# Changing a minibinder against a Bacillota reverse transcriptase domain-containing protein

The target is a reverse transcriptase domain-containing protein from Bacillota.

Target sequence: MIQIAGISVLDELDHFIKEQLGIKRYLRYMDDFLLMHEDLEYLEYCKDKVIEKLAEYGFEPNPKKTKVIPITEEILFLGFYYRLTETGKIIMRLNPANVKQERKKLYRLVAKAKKGESSKAKVDECFNGWKDHAAKGTSYQLLRRMEAYYKELWRNQDGISTDQNKRL

Starting minibinder: EEEEEEEREEAEEYMRLAVIIALRLMRKRGGVVLIVPVSDDDDDDFERRKKRPPSPSIPEDIRKEVEKLLRQ

The two are predicted to dock like this:
């Protein structure tokens, strides 16, 4: 069994982009790629070549999400949108899809903990980890909303949470 | 495992700084960005990304600037 075949594929892709396409401003982490260039037409050409190359390795990027945009628009990378402001300051905000996934995850984990299949402490640890991640970007209102949602998950069991007091 | 997750988190922080620096460098020239979200998965990305990641790829000048920032 070849334990590093995926690494070899990504190394070959790195060489293709750097050496054959000549992109100097190339960043990659895992299978998320950013190519930056001053020439729009050239980067559109690079997009076609990268999609072609990925297909050779059996990867299919989402064609609707694979696009060339001005650097002044929001750029998604590693779970955050980056926006370059007119002053040169970069504003990072958490990808809304990550928030949506975290809400679903918390709902499931809380339900499991209420059934005794996990503990509140373990779910707290997961949520704290997510909060630390979200806090790397602009997150004050997001964190307030997610804290409220999390509290509600523990209280709300189809209206039964007030009945906890009734049973005891 | 905890060691692998800690290493991944450090690498991701490093890469986020690299993106910030890259965008600042491109600001003076104007430019465009190609985004290729191969593993963009709004429905299920969790376990697919747990595989041992390859080394990140960063331009040398960007790497040097990130390291300067981390020393300060």
């Amino acid at each position: 069994m070849i334990q590093i075949a995926g690494i070899s594929v990504l190394d070959e892709l790195d060489h293709f982009i750097k050496e054959q396409l000549g992109i100097k401003r190339y960043l990659r982490y895992m299978d998320d790629f950013l190519l930056m260039h001053e020439d729009l037409e050239y980067l559109e050409y690079c997009k076609d070549k990268v999609i072609e190359k990925l297909a050779e390795y059996g990867f299919e990027p989402n064609p609707k999400k694979t696009k060339v945009i001005p650097i002044t628009e929001e750029i998604l990378f590693l779970g955050f949108y980056y926006r370059l402001t007119e002053t040169g300051k970069i504003i990072m905000r958490l990808n809304p899809a990550n928030v949506k996934q975290e809400r679903k995850k918390l709902y499931r984990l809380v339900a499991k903990a209420k059934k005794g299949e996990s503990s509140k402490a373990k779910v707290d640890e997961c949520f704290n980890g997510w909060k630390d991640h979200a806090a790397k970007g602009t997150s004050y209102q997001l964190l307030r909303r997610m804290e409220a949602y999390y509290k509600e998950l523990w209280r709300n069991q189809d209206g039964i949470s007030t009945d906890q007091n009734k049973r005891l | 495992e905890e060691e692998e997750e800690e290493e991944r988190e450090e690498a991701e922080e490093y890469m986020r700084l690299a993106v910030i620096i890259a965008l600042r460098l491109m600001r003076k020239r104007g430019g465009v960005v190609l985004i290729v979200p191969v593993s963009d998965d709004d429905d299920d990305d969790f376990e697919r990304r747990k595989k041992r990641p390859p080394s990140p790829s960063i331009p040398e000048d960007i790497r040097k600037e990130v390291e300067k920032l981390l020393r300060q």

All structures and binding outcomes here are computed estimates, and none has been measured.

## 1. E13R + R27S

In the binder's first helix, Glu13 forms a salt bridge with target Lys136, while Arg27 lies against target Leu84 and Gly88 and hydrogen-bonds to the Glu86 backbone. What follows from reversing one charge and removing the other?

Prediction: Affinity is about the same, so the starting design remains the running best. Arg13 finds no lasting partner, and Ser27 keeps only Leu84. The lost polar contacts may be dispensable, or offset by a new salt bridge from binder Arg48 to target Asp31.

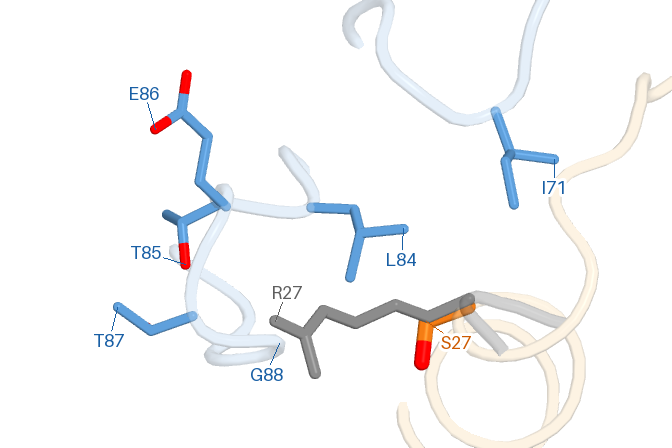
R27S near target Leu84, Glu86 and Gly88, with the old side chain gray, the new one orange and target residues blue. Dashes in these pictures mark polar contacts in a single prediction; the description keeps to bonds found in a majority of the models.

## 2. M26V + L34V

The binder's helical Met26 touches target Met36 and His37. Leu34, in its first strand, pairs backbones with target Leu35 and touches Leu43, Lys47 and Val68. How do smaller, branched side chains fare?

Prediction: Computed binding holds level, and the variant is set aside. The binder shifts, with Val34 now meeting target Leu34 and the Lys67 backbone, and Val26 touching target Met36 and Ile71. The new arrangement seems to replace what it loses.

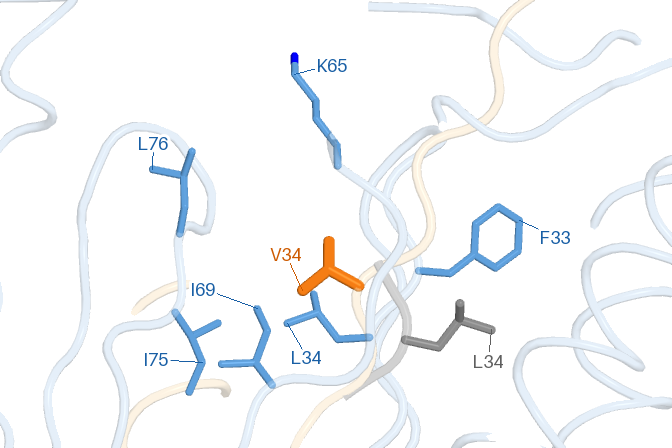
L34V, with the old binder laid onto the new pose, near target Leu34, Ile69 and Ile75.

## 3. V36I + V38T

Binder Val36 pairs backbones with target Phe33 and sits among Phe33, Val50, Pro61 and Thr66. Val38, in the following loop, also touches Phe33. What do an extra carbon and a hydroxyl do?

Prediction: Affinity hardly moves, and the running best stands. Ile36 keeps the same neighbours, while Thr38 trades Phe33 for hydrogen bonds to target Asp31 and Asp32. Such bonds compete with water, which may limit their value.

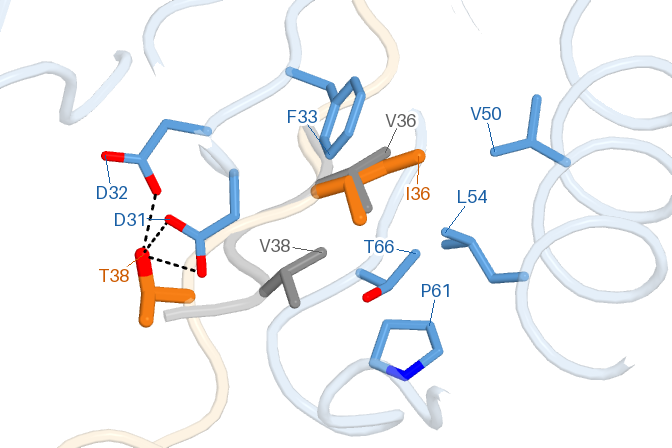
V36I + V38T near target Asp31, Asp32, Phe33 and Val50.

## 4. R16L + V32F

The binder's helical Arg16 touches target Phe80 and Tyr82, close to the like charge of Lys136. Its strand residue Val32 pairs with target His37 and touches Leu40, Leu43, Val68 and Ile69. What comes of a leucine and an aromatic ring here?

Prediction: There is no real difference, and neither change is kept. Leu16 removes the repulsion and reaches target Leu78 and Met92, but leaves Tyr82. Phe32 gains target Glu38 and Pro70 while losing Leu43. These trades may cancel.

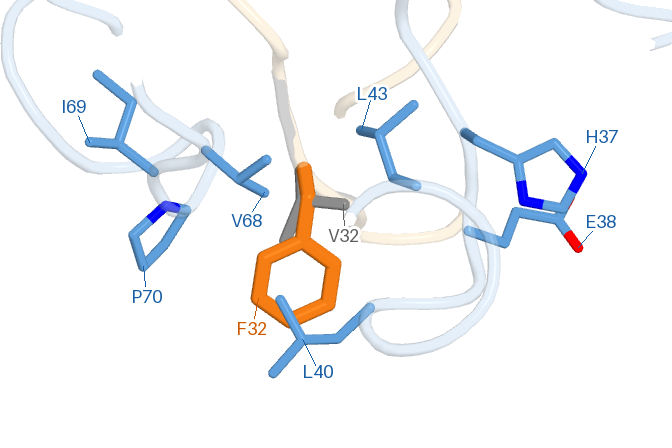
V32F near target Glu38, Leu40, Leu43 and Pro70.

## 5. V33I + I58Y

Binder Val33 pairs with the target Ile69 backbone and contacts Met36, Ile71 and Ile75. Ile58, in the second strand, only grazes target Tyr26 and Leu27. How does the interface respond to more bulk?

Prediction: Computed binding is steady, leaving the running best in place. Ile33 has the same partners, and Tyr58 settles against target Leu27, while binder Pro59 loses target Tyr26. Both sites appear to accept larger side chains without rewarding them.

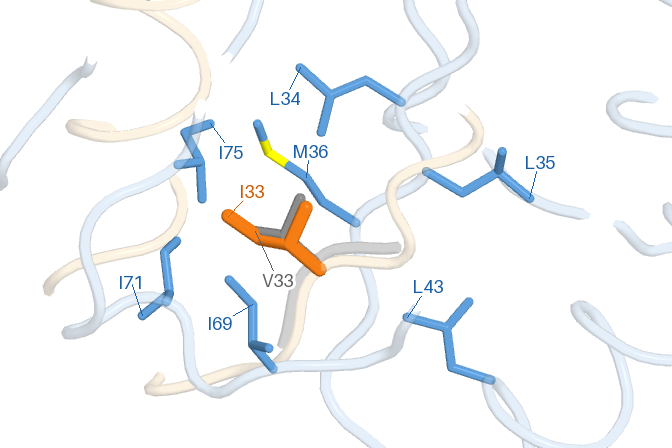
V33I near target Met36, Ile69, Ile71 and Ile75.

## 6. M26E + V36I

Binder Met26 rests against target Met36 and His37, and Val36 occupies the hydrophobic site by target Phe33 and Val50. What does an acid at the first position do alongside isoleucine at the second?

Prediction: Affinity stays level, so both changes are dropped. Glu26 forms a salt bridge with target Arg25 but leaves His37, and Ile36 again matches valine's contacts. Stripping water from the charges may cost what the bridge supplies.

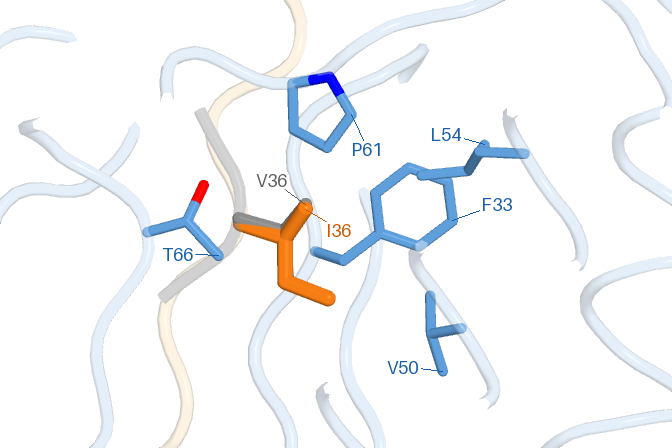
V36I near target Phe33, Val50, Pro61 and Thr66.

## 7. V19Y + R27Y

On the binder helix, Val19 faces target Leu34, Phe77 and Tyr82, and Arg27 meets the target's Leu84 to Gly88 turn. What happens with tyrosine at both?

Prediction: Neither a gain nor a loss emerges, and the running best stays. Tyr19 adds target Leu27, Met36 and Ile75, and Tyr27 hydrogen-bonds along the turn's backbone. However, binder Leu23 loses Met36 and Ile75, suggesting that Tyr19 takes over surface already covered.

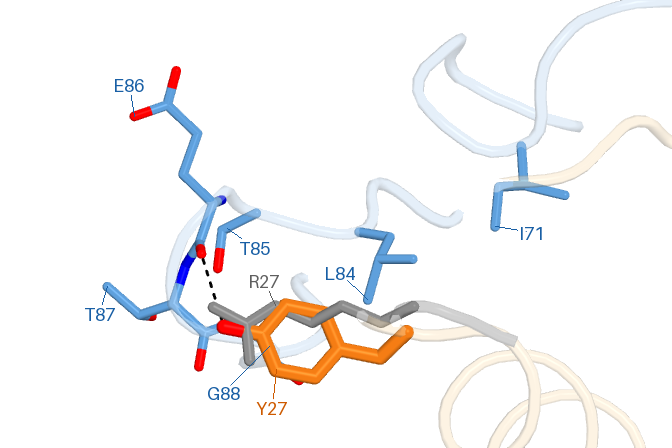
R27Y near target Leu84, Glu86, Thr87 and Gly88.

## 8. V32F + P56I

Binder Val32 sits by target Leu40, Leu43, Val68 and Ile69, while Pro56, opening the second strand, touches target Tyr29. What results from a phenylalanine at one and an isoleucine at the other?

Prediction: Affinity increases, and this variant becomes the running best. Phe32 reaches target Glu38 and Pro70, giving up Leu43 and Val68, and Ile56 keeps Tyr29. Isoleucine suits a strand better than proline, so it may steady this segment. V32F gave no gain alongside R16L, which hints that P56I matters, but neither change is tested alone.

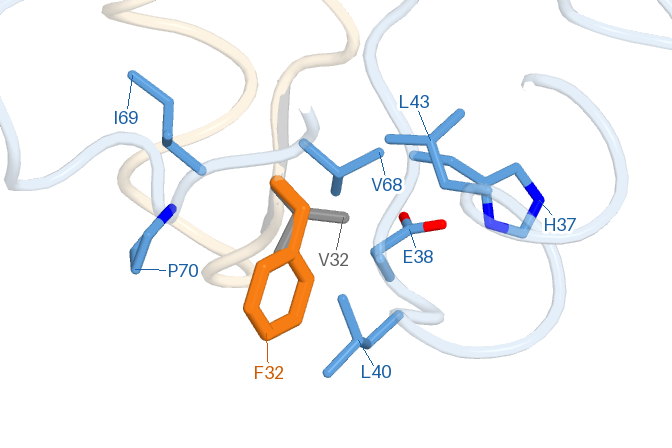
V32F near target Glu38, Leu40, Ile69 and Pro70.

## 9. I35V + D41E

In the running best, which now carries Phe32 and Ile56, Ile35 touches target Leu34, Ile69 and Ile75 and pairs with Lys67. Binder loop residue Asp41 forms a salt bridge with target Lys65. What follows from shortening one and lengthening the other?

Prediction: Computed binding is essentially unchanged, and neither change is adopted. Val35 loses both target isoleucines, and Glu41 has no stable partner. The surviving backbone pairing may matter more than these side-chain contacts.

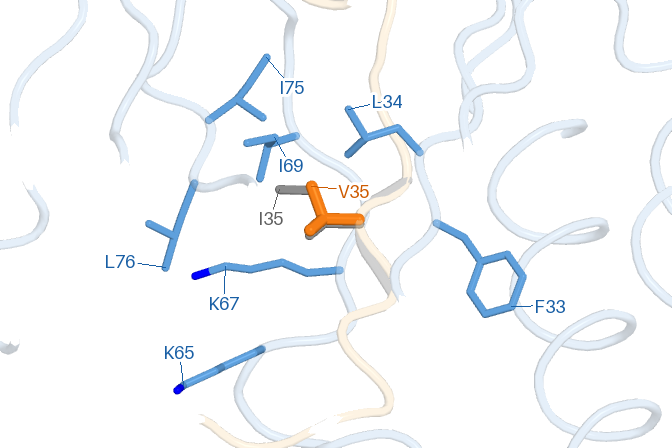
I35V near target Leu34, Lys67, Ile69 and Ile75.

## 10. R29K + S55N

The binder's helical Arg29 only brushes target Glu38. Its loop residue Ser55 hydrogen-bonds to target Arg28 and the Met30 backbone. How do these conservative changes fare?

Prediction: Affinity holds, and so does the running best. Lys29 remains peripheral, and Asn55 reproduces serine's bonds, probably leaving the target with much the same surface to recognise.

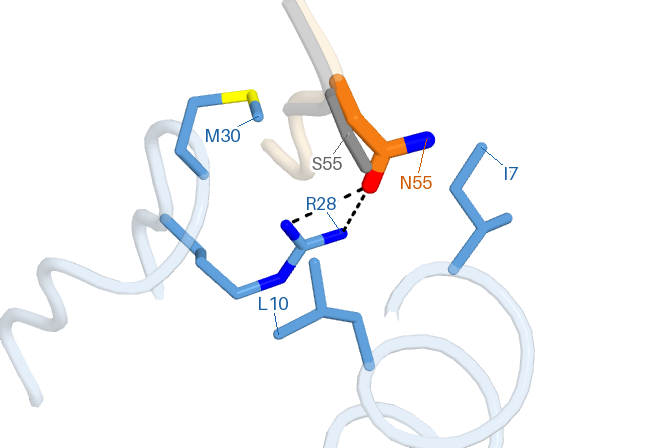
S55N near target Arg28 and Met30.

## 11. R27Q + D40N

Binder Arg27 touches target Leu84 and Gly88 and bonds to the Glu86 backbone. Binder Asp40 engages target Asn62 and Lys65 from a loop. What happens when both become neutral amides?

Prediction: Computed binding barely shifts, and the variant is not kept. Gln27 retains only Leu84, and Asn40 makes no persistent contact. These charged contacts seem to contribute little.

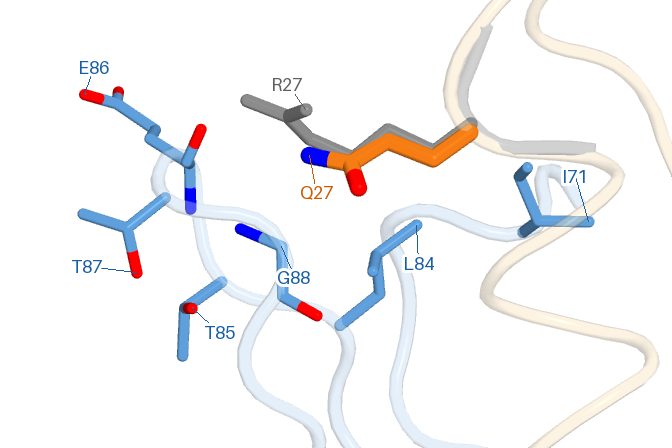
R27Q near target Leu84, Glu86 and Gly88.

## 12. R16F + R49Y

Binder Arg16 now touches target Tyr82 and Met92 near Lys136, while Arg49, in the long loop, skims target Tyr29 and Leu78. What do aromatic replacements do?

Prediction: Affinity is similar, so the running best is unchanged. Phe16 contacts target Leu78, Phe80, Met92 and Lys136, and Tyr49 finds target Met30. As with leucine, position 16 sheds its charge but loses Tyr82, perhaps an even exchange.

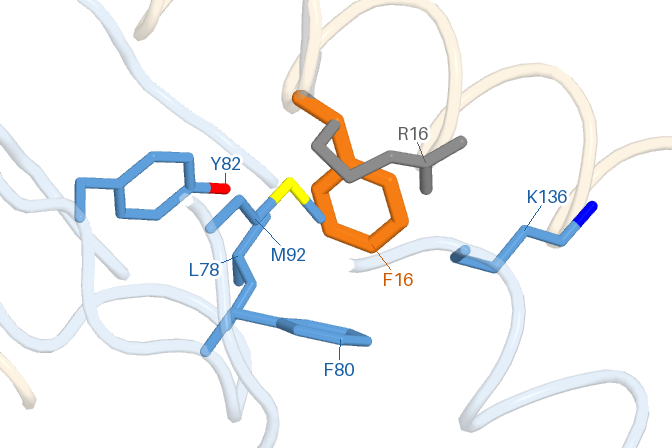
R16F near target Leu78, Phe80, Tyr82, Met92 and Lys136.

## 13. A18G + P59S

The binder's helical Ala18 lies just within reach of target Leu27. Pro59, after the second strand, has only glancing contact with target Lys24 through Leu27. What comes of more flexible residues at both?

Prediction: Computed binding goes up, making this the running best. Gly18 stays marginal, but Ser59 pairs backbones with target Tyr26 and hydrogen-bonds to the Lys24 and Tyr26 main chain. Serine has the backbone NH and hydroxyl that proline lacks, so it plausibly extends the strand pairing, although a contribution from A18G cannot be excluded.

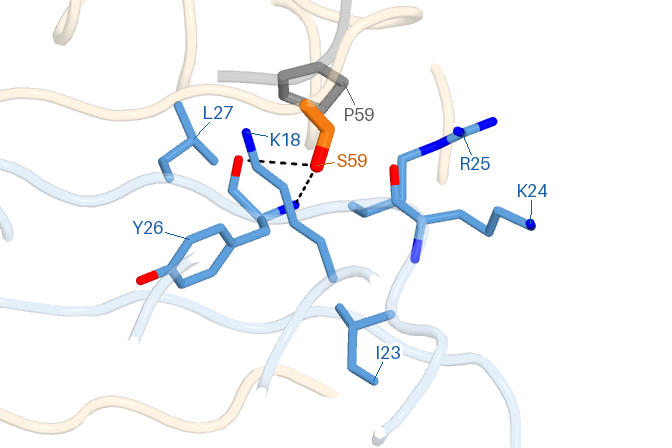
P59S near target Lys24, Arg25, Tyr26 and Leu27.

## 14. A22V + P37H

With Gly18 and Ser59 carried forward, the binder's helical Ala22 touches target Met36. Pro37, ending the first strand, contacts target Lys65 and Thr66 and bonds to the Asn62 backbone. How do larger residues fare?

Prediction: Affinity shows no clear change, and the running best stays. Val22 adds target Arg25, and His37 hydrogen-bonds to target Asp32. Meanwhile binder Val36 loses target Val50 and Pro61, which may offset the additions.

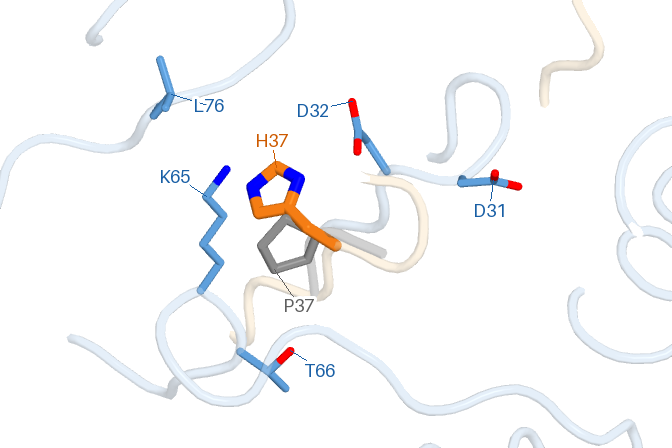
P37H near target Asp32, Lys65 and Thr66.

## 15. L34A + I56L

Binder Leu34 pairs with target Leu35 and reaches Leu43, Lys47 and Val68, while Ile56 rests on target Tyr29. What follows from trimming the first and rebranching the second?

Prediction: Computed binding remains level, and both changes are dropped. Ala34 keeps the backbone pairing, Leu43 and Lys47, and Leu56 keeps Tyr29. Neither site seems to demand an exact side-chain shape.

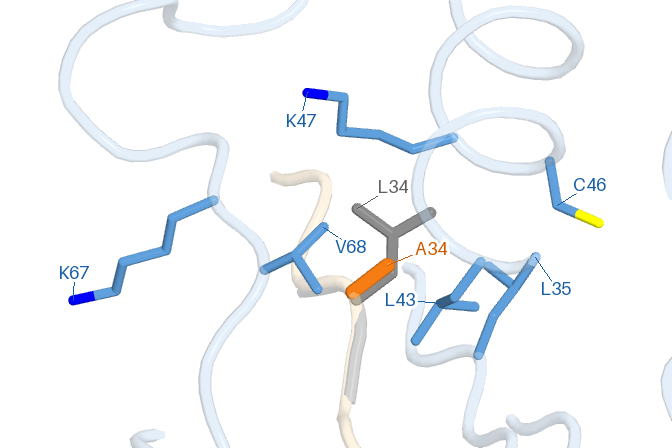
L34A near target Leu35, Leu43, Lys47 and Val68.

## 16. L25F + V38Q

The binder's helical Leu25 touches target Arg25. Binder Val38 now pairs with the target Asp31 backbone and contacts Phe33, Leu54 and Pro61. What do an aromatic ring and a polar amide do?

Prediction: Affinity is about equal, so the running best stands. Phe25 keeps Arg25, while Gln38 leaves the hydrophobic group and bonds through its backbone to target Asp32. As with threonine, a polar contact may compensate.

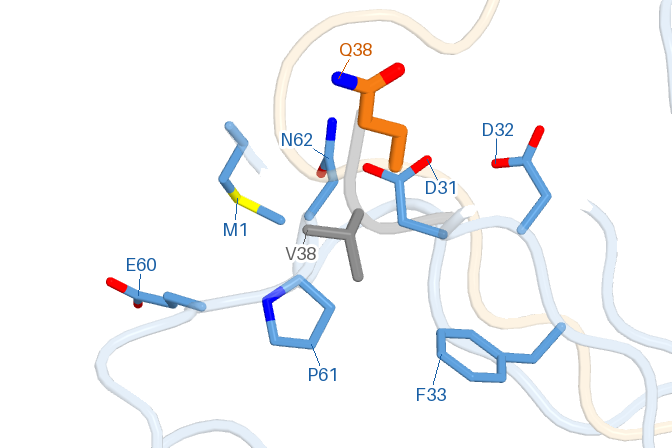
V38Q near target Asp31, Asp32, Phe33 and Pro61.

## 17. R24E + S57A

The binder's helical Arg24 touches target Ile90. Ser57, in the second strand, hydrogen-bonds to target Asp14 and Lys18 and pairs backbones with Arg28. What results from reversing the charge and removing the hydroxyl?

Prediction: Computed binding holds steady, and the variant is set aside. Glu24 still touches Ile90, and Ala57 keeps the Arg28 pairing without the side-chain hydrogen bonds. The hydroxyl appears optional.

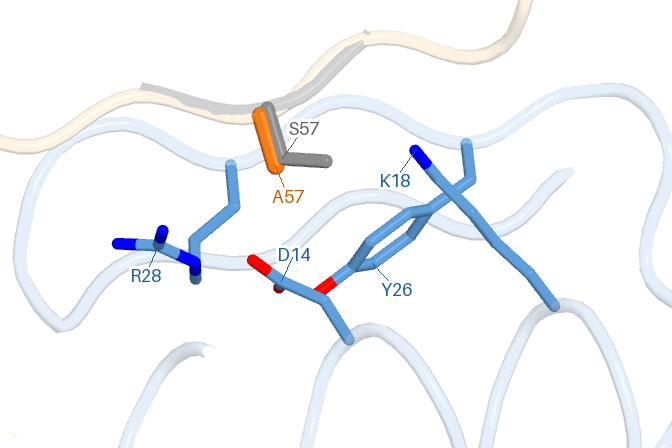
S57A near target Asp14, Lys18 and Arg28.

## 18. R27L + S57P

Binder Arg27 meets target Leu84, Glu86 and Gly88, and Ser57 links to target Asp14, Lys18 and Arg28. How do leucine and proline fare in their places?

Prediction: Affinity decreases sharply, and the running best is retained. Leu27 loses the Glu86 bond. Pro57 loses the serine's side-chain bonds but keeps a backbone bond to Arg28, while binder Ser55 loses a bond to Arg28 and Ile56 leaves target Tyr29. Earlier variants shed the same side-chain bonds harmlessly, so distortion of the strand by proline is the likelier cause, though it is not isolated.

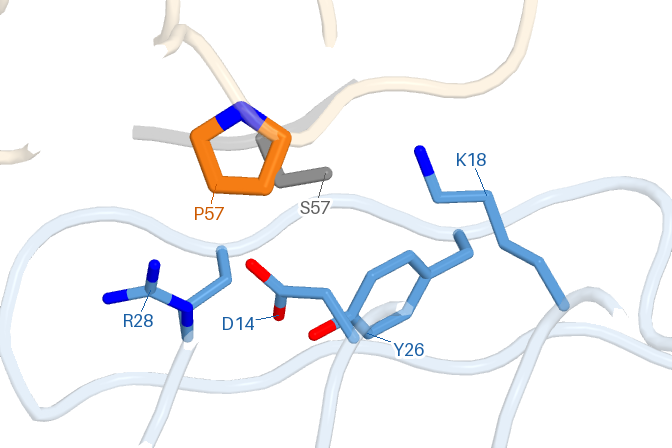
S57P near target Asp14, Lys18, Tyr26 and Arg28.

## 19. R8S + I58R

The binder's helical Arg8 scarcely reaches target Tyr29, and its strand residue Ile58 rests against target Leu27. What happens when one site loses an arginine and the other acquires one?

Prediction: Computed binding goes down, so neither change is kept. Ser8 stays marginal, while Arg58 leaves Leu27 and bonds through its backbone to target Lys18. Tyrosine was tolerated at position 58 and touched Leu27, so this site may prefer a nonpolar surface to a charge. R8S could also contribute.

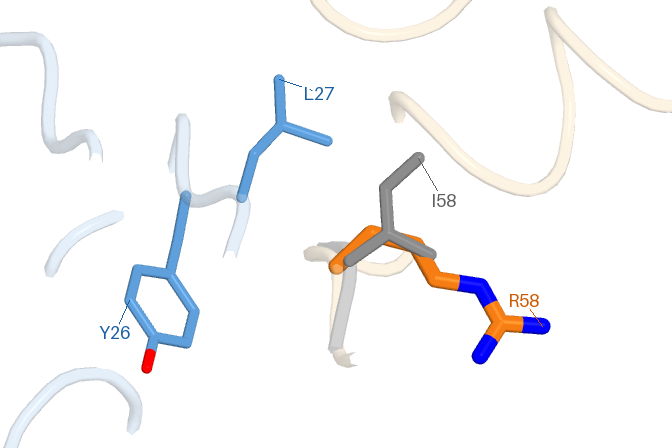
I58R near target Tyr26 and Leu27.

## The resulting design and what the target favors

The overall best is variant 13, carrying A18G + V32F + P56I + P59S, with a confidently modelled interface and a large predicted gain over the start.

Final sequence: EEEEEEEREEAEEYMRLGVIIALRLMRKRGGFVLIVPVSDDDDDDFERRKKRPPSISISEDIRKEVEKLLRQ

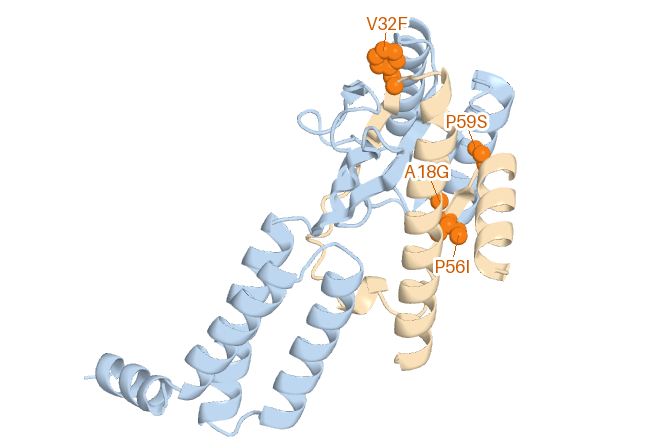
The whole final complex, with the target pale blue, the binder pale orange and side chains that differ from the start as orange spheres.

The predictions favor a binder that pairs backbones with the target along positions 31 to 38 and 55 to 59. Both gains include replacing a proline in the latter stretch, and the largest loss includes adding one, although each came with another change. Favored there are an aliphatic residue at 56 against target Tyr29, serine or alanine at 57, a nonpolar side chain at 58 against target Leu27, and serine at 59 beside target Tyr26.

The first strand suits mostly hydrophobic residues, with phenylalanine at 32 near target Leu40 and Pro70, and valine or isoleucine at 33, 35 and 36. On the helix, binder Met15, Val19, Ile20 and Leu23 cover the target's hydrophobic surface around Leu27, Met36, Phe77, Tyr82 and Ile90. Extra bulk at position 19 and altered peripheral salt bridges bring no predicted gain in the combinations tried. The predictions argue mainly against proline within positions 56 to 59 and, less firmly, against arginine at 58.